Side-chain preferences of a minibinder against RuvC

The surface that the binder covers on the bacterial Holliday junction resolvase RuvC comprises a strand, the face of a neighbouring helix and several loops bearing lysine and arginine. The binder is a helical protein of 72 residues with a long, aspartate-rich loop. The structures and binding effects described here, however plausible, are computed and have not been measured.

The target sequence is: MILGISTTKSAVVIAETKGAGDKFVITAIRPIPFQVRSGDDLAELLQSLITLFDRKSKGAGSVIALLKCSSGRFGSCLEAIKGEAMIELAALQRGLRVVKVAPQSLKKTLGCATDQKWRARAGELFNSDGKRPNWSKGAAGAVAVAFKVAGE

The starting binder is: QPYYWYWDENASLLERLMYMAYNIFLSLRAARARAAGRDPDDDDDDDDYLTPAERLAWEMYRGFYRLIRALA

Co-folded model of the target and the binder:
Amino acid sequence: MILGISTTKSAVVIAETKGAGDKFVITAIRPIPFQVRSGDDLAELLQSLITLFDRKSKGAGSVIALLKCSSGRFGSCLEAIKGEAMIELAALQRGLRVVKVAPQSLKKTLGCATDQKWRARAGELFNSDGKRPNWSKGAAGAVAVAFKVAGE
Amino acid sequence: QPYYWYWDENASLLERLMYMAYNIFLSLRAARARAAGRDPDDDDDDDDYLTPAERLAWEMYRGFYRLIRALA
């Protein structure tokens, strides 16, 4: 099982997935609300992530696929960076492997056309019926990184 | 097998309410972006201002999350 994780300004979004390539299946998508006002908020997020990892990602076969925040554009998105740090710390504390994925690497993996944004392509592949509202607000990234890591 | 975007099939009632509140929050943000001619899928530079409706949805989302944690 792979947990694909994308951090937004307002949530850590987690996709649970199984299989790879043609057999890739999304089994759940969850947000964990996230807003940093104090160190207590960070501690609360960390504990939530540890609890989830204990419940969902046991054993040596489990992997955390983490979508990296873009460093050139995220000077204004410090909350997402803090969320990313808590994910890495929770994974370390639970002995889970983290594979960090740069967003620019997703274009090749998803088979994007030259000018196609990777979130749009992820929607074509994994939300083609449009039944998952707000897909681009974390879910697309969480699924896309899981798909990439599953294929490695 | 596909499930709803922000829940799992074993989610408690409180978790489902939390997911619904979050979806409402995101949908309100997206609708306002579209009305302003902005790309609702662009996650760069979302402003910090929340309309009263957005604020309410966010506070409900956070309130359900905190309640779930208190009962865990």

Each mutant is made from, and compared with, the best design so far, called the reference. Residues belong to the binder unless assigned to the target.

The first mutation modelled is Tyr22Ala, and it appears to impair binding. In the second helix, Tyr22 hydrogen-bonds to target Ser10 and rests against target Ala11 and Pro31. Alanine offers neither ring nor hydroxyl, which may explain why no reliable complex emerges.

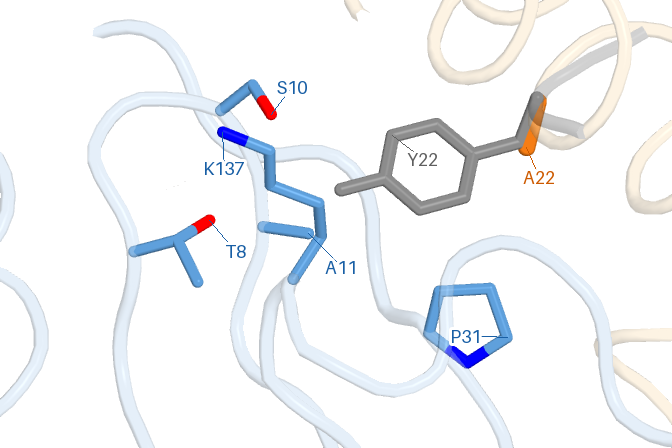
Tyr22Ala laid onto the reference pose near target Ser10, Ala11 and Pro31, with the old side chain gray, the new orange and target residues blue. Only one of the repeated predictions is pictured each time, with dashes for its possible hydrogen bonds; some don't hold up in repeat predictions, and the text doesn't count them.

With Leu26Lys, the binder is expected to bind far less tightly. One turn along the same helix, Leu26 lies against target Asn134 and Lys137. The mutant's placement is uncertain, but a positive charge beside a target lysine is plausibly unwelcome.

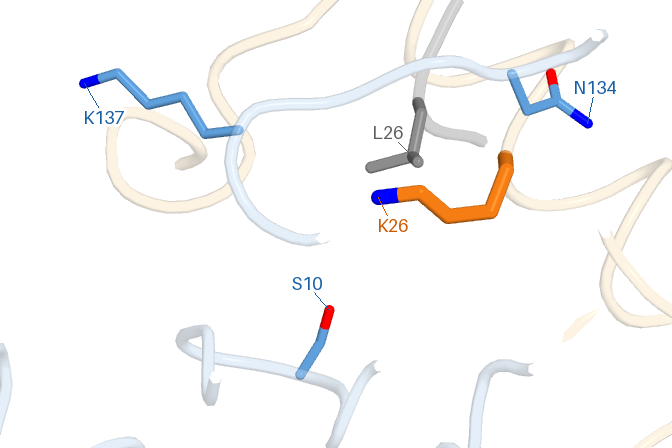
Leu26Lys beside target Asn134 and Lys137.

The binder bearing Pro2Asp, Tyr6Trp, Tyr22Arg and Tyr65Val is predicted to engage the target much less tightly than the reference. Pro2 has no lasting contact, but Tyr6 covers target Ile29 and Pro31, and Tyr65 covers target Ile32, Pro33 and Glu44. With these and Tyr22 changed together, and no dependable pose, the loss cannot be apportioned.

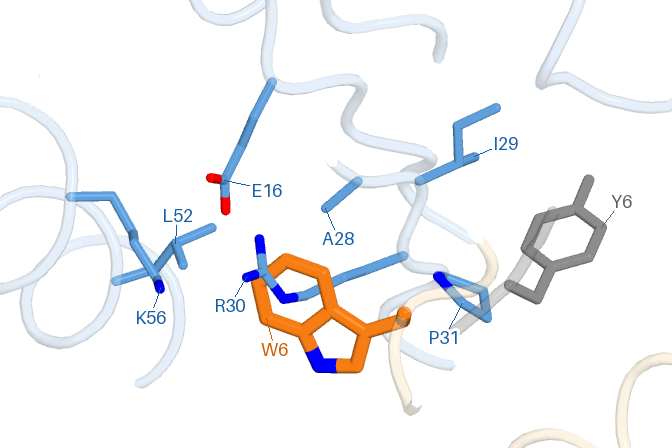
Tyr6Trp laid onto the reference pose near target Ile29, Arg30 and Pro31.

Under Tyr3Thr, Asn23Gly, Arg62Leu and Tyr65His, predicted binding suffers. The mutations remove side chains that hydrogen-bond to the target: Asn23 to Asn134, Arg62 to Gln35 and Tyr65 to Ser48. Glycine may also loosen the second helix, but the complex is too uncertain to single out a cause.

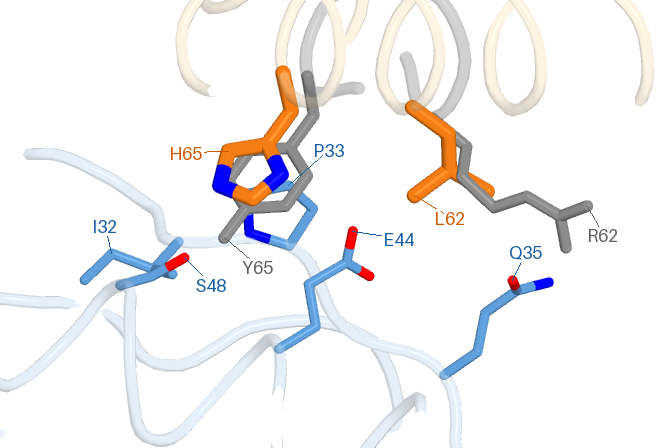
Tyr65His and Arg62Leu near target Pro33, Gln35, Glu44 and Ser48.

Introducing Tyr6Phe, Leu26Tyr, Asp47Gln and Trp58Asn greatly lowers the computed affinity, and no convincing pose remains. Trp58, in the third helix, lies against target Ser10 and Gln35, whereas Asp47 only grazes target Lys9. Losing the broad indole ring is one possible cause, and crowding at position 26 another.

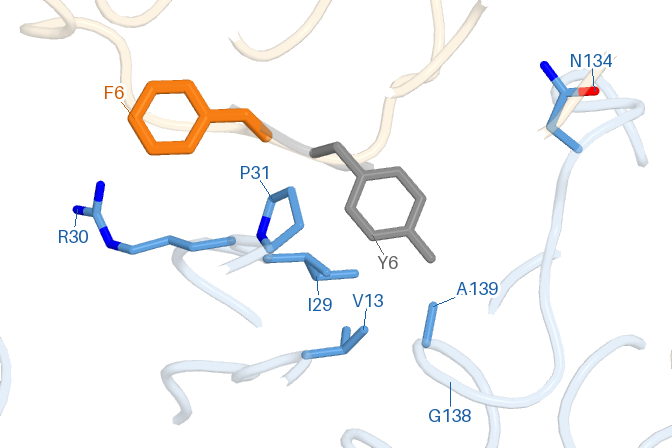
Tyr6Phe near target Ile29, Arg30 and Pro31.

Relative to the reference, Tyr22Phe makes a poorer predicted binder, again without a trustworthy pose. Phenylalanine keeps the ring and lacks only the hydroxyl, which suggests that the hydrogen bond to target Ser10 matters alongside the packing.

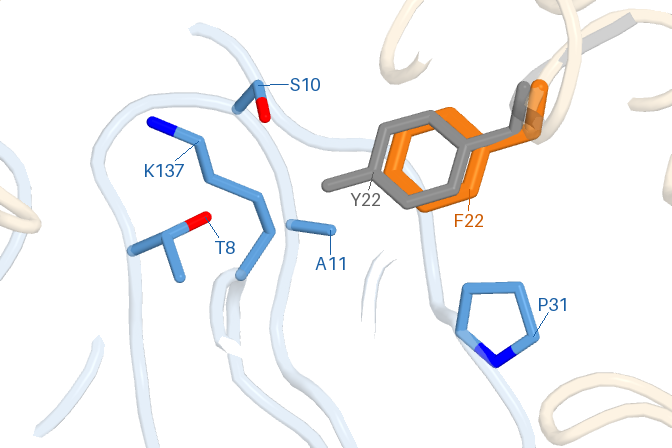
Tyr22Phe near target Ser10, Ala11 and Pro31.

When Asn23Thr is modelled, it appears to weaken binding. Asn23 hydrogen-bonds to target Asn134, which the shorter, branched threonine scarcely reaches. The bonds from Ser27 to that asparagine and from Tyr22 to target Ser10 also disappear, so Asn23 may support a wider polar network.

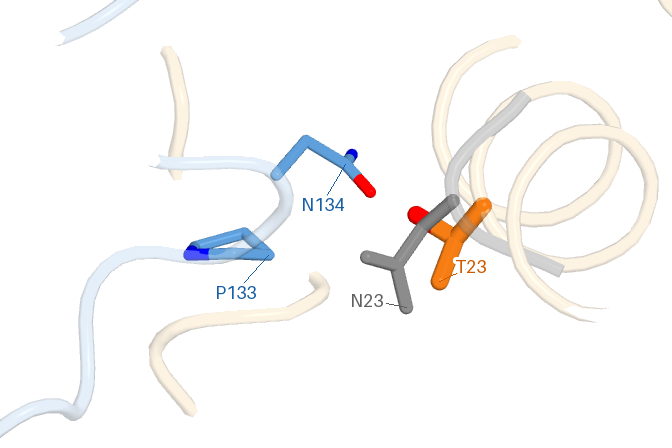
Asn23Thr beside target Pro133 and Asn134.

With Tyr19Phe, the binder is expected to bind about as tightly. This second-helix ring keeps its contact with target Pro31 and adds target Arg30, although Asp39 loses its salt bridge to target Lys117. The hydroxyl seems dispensable, but the reference stays unchanged.

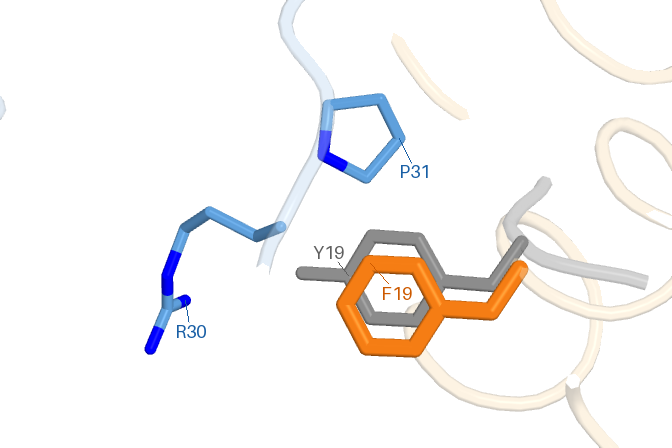
Tyr19Phe beside target Arg30 and Pro31.

The binder bearing Asp39Lys engages the target far less tightly in the prediction. Asp39, in the long loop, pairs with target Lys117. Reversing its charge probably turns attraction into repulsion, though no reliable pose shows this.

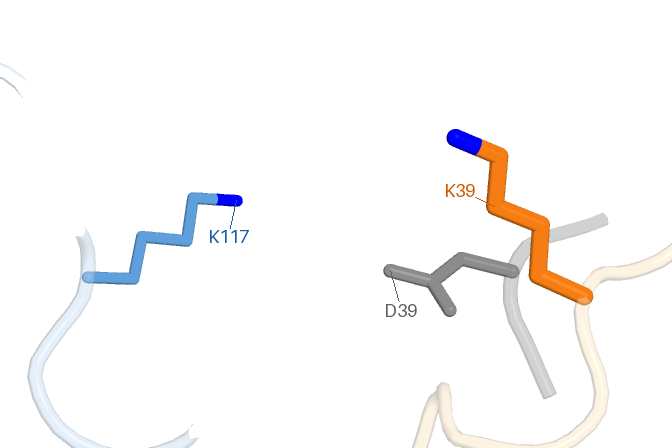
Asp39Lys near target Lys117.

In the case of Asp8Met, computed binding declines. Asp8, just after the first helix, forms a salt bridge with target Arg30. Neutral methionine cannot supply that pairing, a likely reason why the mutant finds no clear placement.

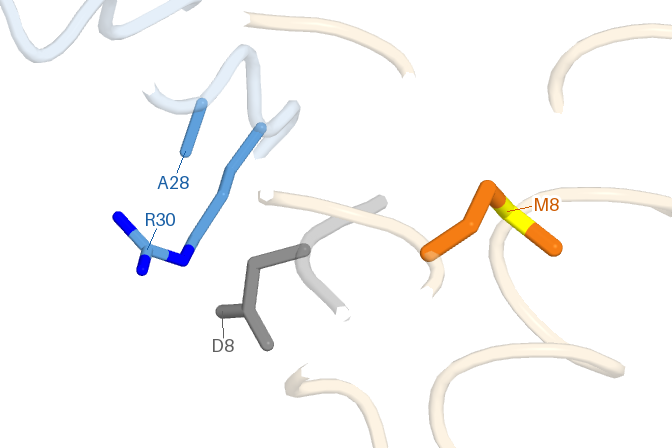
Asp8Met laid onto the reference pose near target Ala28 and Arg30.

Introducing Asp41Lys sharply lowers the predicted affinity and leaves the complex ill defined. In the long loop, Asp41 hydrogen-bonds to target Ser136. Lysine presumably forfeits that bond while bringing a like charge towards target Lys137.

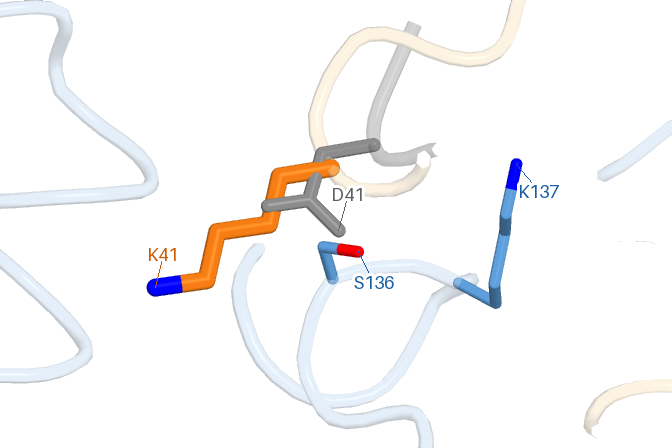
Asp41Lys laid onto the reference pose near target Ser136 and Lys137.

Relative to the reference, Arg62Phe makes a better predicted binder. In the third helix, a hydrogen bond to target Gln35 gives way to a ring lying across target Pro33, Phe34 and Gln35. The broader nonpolar contact may explain the gain, helped by a new salt bridge from Arg66 to target Asp41. This mutant becomes the reference.

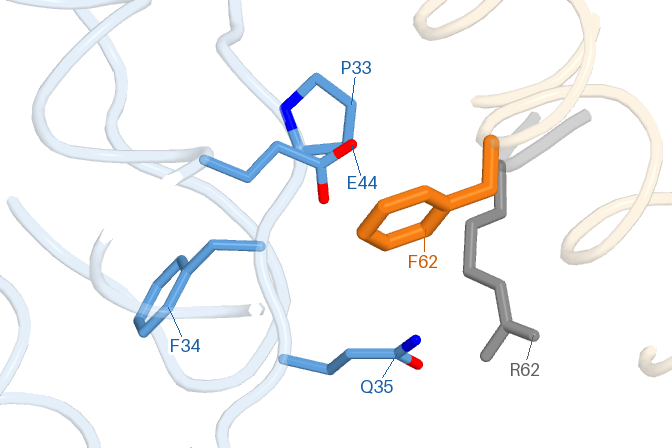
Arg62Phe beside target Pro33, Phe34 and Gln35.

Modelled together, Pro40Glu, Asp43Asn, Asp45Trp and Trp58Thr appear to impair binding severely, and no credible pose is found. Pro40 and Asp43 both contact target Lys137, while Asp45 has no stable partner. The loop loses a rigid proline and some net negative charge as Trp58 loses its ring, and any of these could contribute.

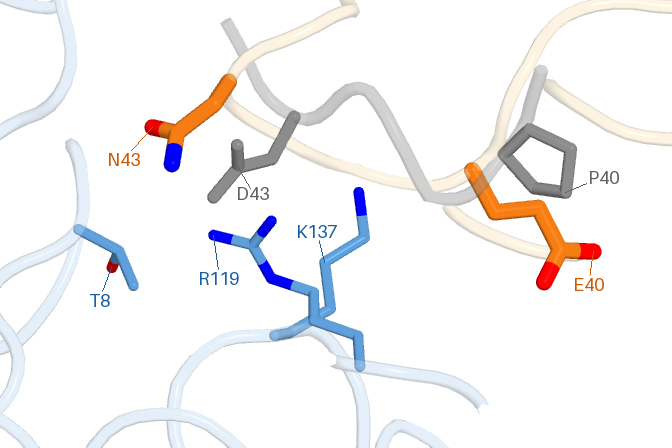
Asp43Asn and Pro40Glu laid onto the reference pose near target Arg119 and Lys137.

With Pro2Val, Asp8Phe, Tyr19Phe and Asp44Glu, the binder is expected to bind less tightly. Phe8 gives up the salt bridge to target Arg30, Glu44 loses the aspartate's hydrogen bond to target Ser76, and the pose shifts. Since Tyr19Phe alone was tolerated earlier and position 2 makes no lasting contact, the aspartates are the likelier source of the loss.

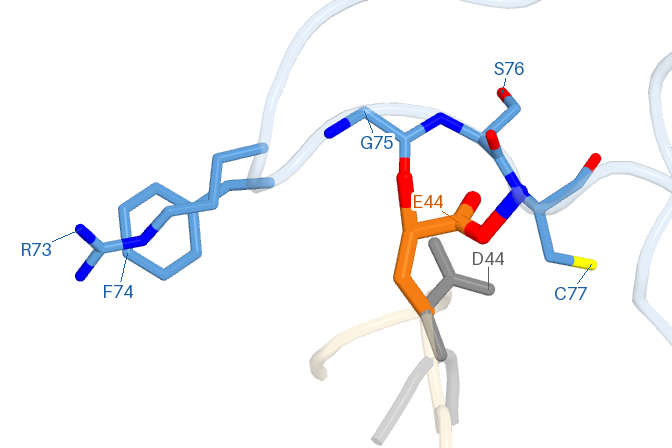
Asp44Glu near target Phe74 and Ser76.

The binder bearing Asp41Pro is predicted to hold the target much less tightly than the reference. Pro41 takes over from Pro40 a backbone hydrogen bond to target Lys137, but the bond to target Ser136 is gone, as is that from Trp58 to target Gln35. Lysine and proline both fare badly here, pointing to a need for the small, acidic hydrogen-bond acceptor.

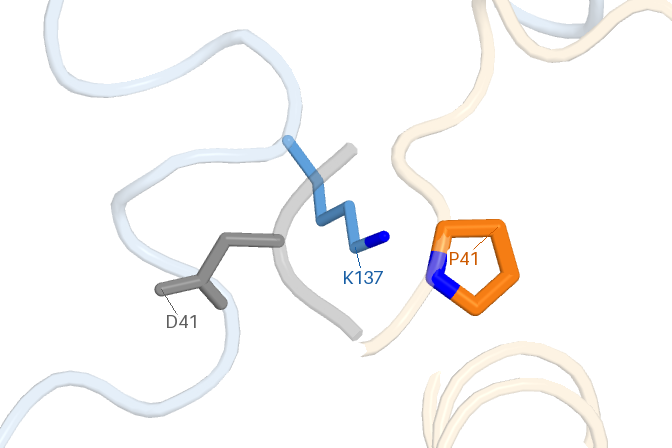
Asp41Pro near target Lys137, with the old binder laid onto the new pose.

Under Asp8Pro, Ser27Asn, Asp45Glu and Tyr65His, modelled binding suffers heavily. Pro8 touches target Arg30 without a salt bridge, and Asn27 loses the serine's bond to target Asn134. His65 still bonds to target Ser48 but no longer covers target Ile32 and Pro33. The pose also moves, so no one mutation can be blamed.

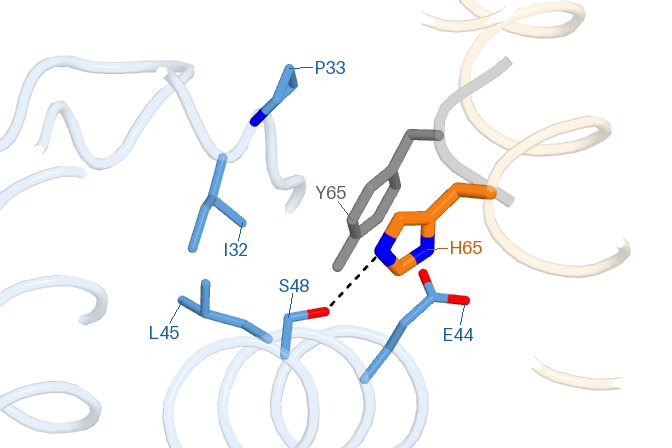
Tyr65His near target Ile32, Pro33, Glu44 and Ser48.

Introducing Tyr61Phe, Phe62Arg, Arg69Glu and Ala72Gln raises the predicted affinity. Where Tyr61 touched only target Pro33, Phe61 also reaches target Ala11 and Pro31. The restored Arg62 pairs with target Glu44, as Arg69 did before, while Glu69 keeps a hydrogen bond to target Ser48 and the terminal Gln72 meets target Arg55. The pose shifts, carrying Tyr6 towards target Arg132. Fuller packing and rearranged charges may both help, but credit belongs to the set, which is carried into the new reference.

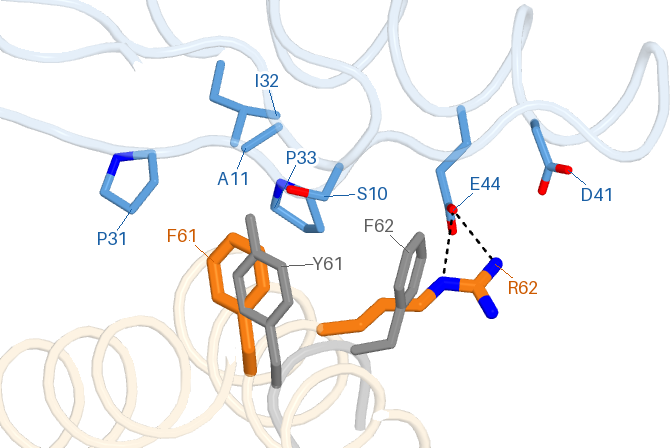
Tyr61Phe and Phe62Arg near target Ala11, Pro31, Pro33 and Glu44.

Relative to this reference, Tyr22Lys makes a far poorer predicted binder, with no well-defined pose. Tyr22 now rests on target Ala11 and Pro31 without its bond to target Ser10, so the ring itself seems important. A flexible, charged chain is probably ill suited to this nonpolar patch.

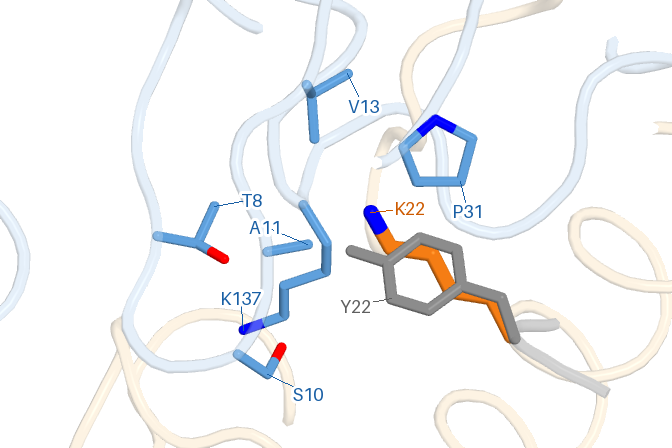
Tyr22Lys laid onto the reference pose near target Ser10, Ala11 and Pro31.

When Leu50Phe is modelled, it appears to enhance binding. Near the end of the long loop, Leu50 only brushes target Gln35, whereas the larger, flat ring settles against it. Tyr22 also regains its hydrogen bond to target Ser10, and both changes may contribute. The mutation is kept.

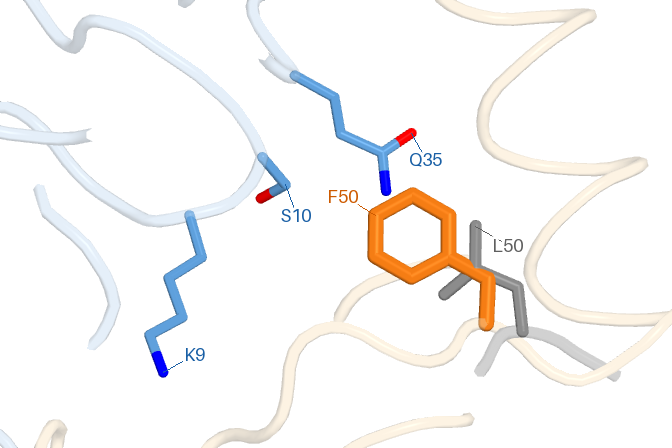
Leu50Phe near target Lys9, Ser10 and Gln35.

This mutant is the best design overall, with a confidently modelled interface and far better predicted binding than the start. It carries Leu50Phe, Tyr61Phe, Arg69Glu and Ala72Gln, position 62 having returned to arginine.

Its sequence is: QPYYWYWDENASLLERLMYMAYNIFLSLRAARARAAGRDPDDDDDDDDYFTPAERLAWEMFRGFYRLIEALQ

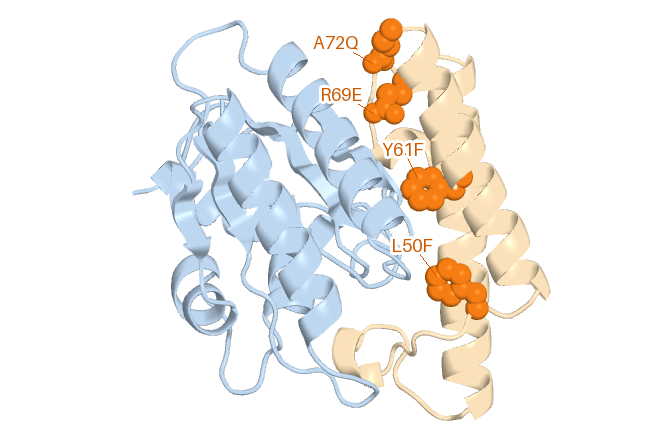
The final complex, with the target pale blue, the binder pale orange and side chains that differ from the start as orange spheres.

The predictions favor aromatic cover over target Ala11 and the stretch from target Pro31 to Gln35. Position 22 prefers tyrosine, with both ring and hydroxyl, position 19 accepts tyrosine or phenylalanine, and position 50 prefers phenylalanine to leucine. Trp58, Phe61 and Tyr65 complete this cover, although none is tested alone. Position 62 can serve through either phenylalanine packing or, in the rearranged third helix, an arginine paired with target Glu44, alongside Glu69 and Gln72 facing target Ser48 and Arg55.

Around target Asn134, the models favor Asn23 and Ser27 as hydrogen-bonding partners and the nonpolar Leu26 beside them. The long loop should stay acidic, particularly at Asp39 and Asp41, to complement the target's basic residues and Ser136. Asp8 is also preferred, at least in the earlier pose. The changes to avoid are lysine at positions 22, 26, 39 or 41, proline at 41, and substitutions that strip away the ring or hydroxyl of Tyr22 or the amide of Asn23.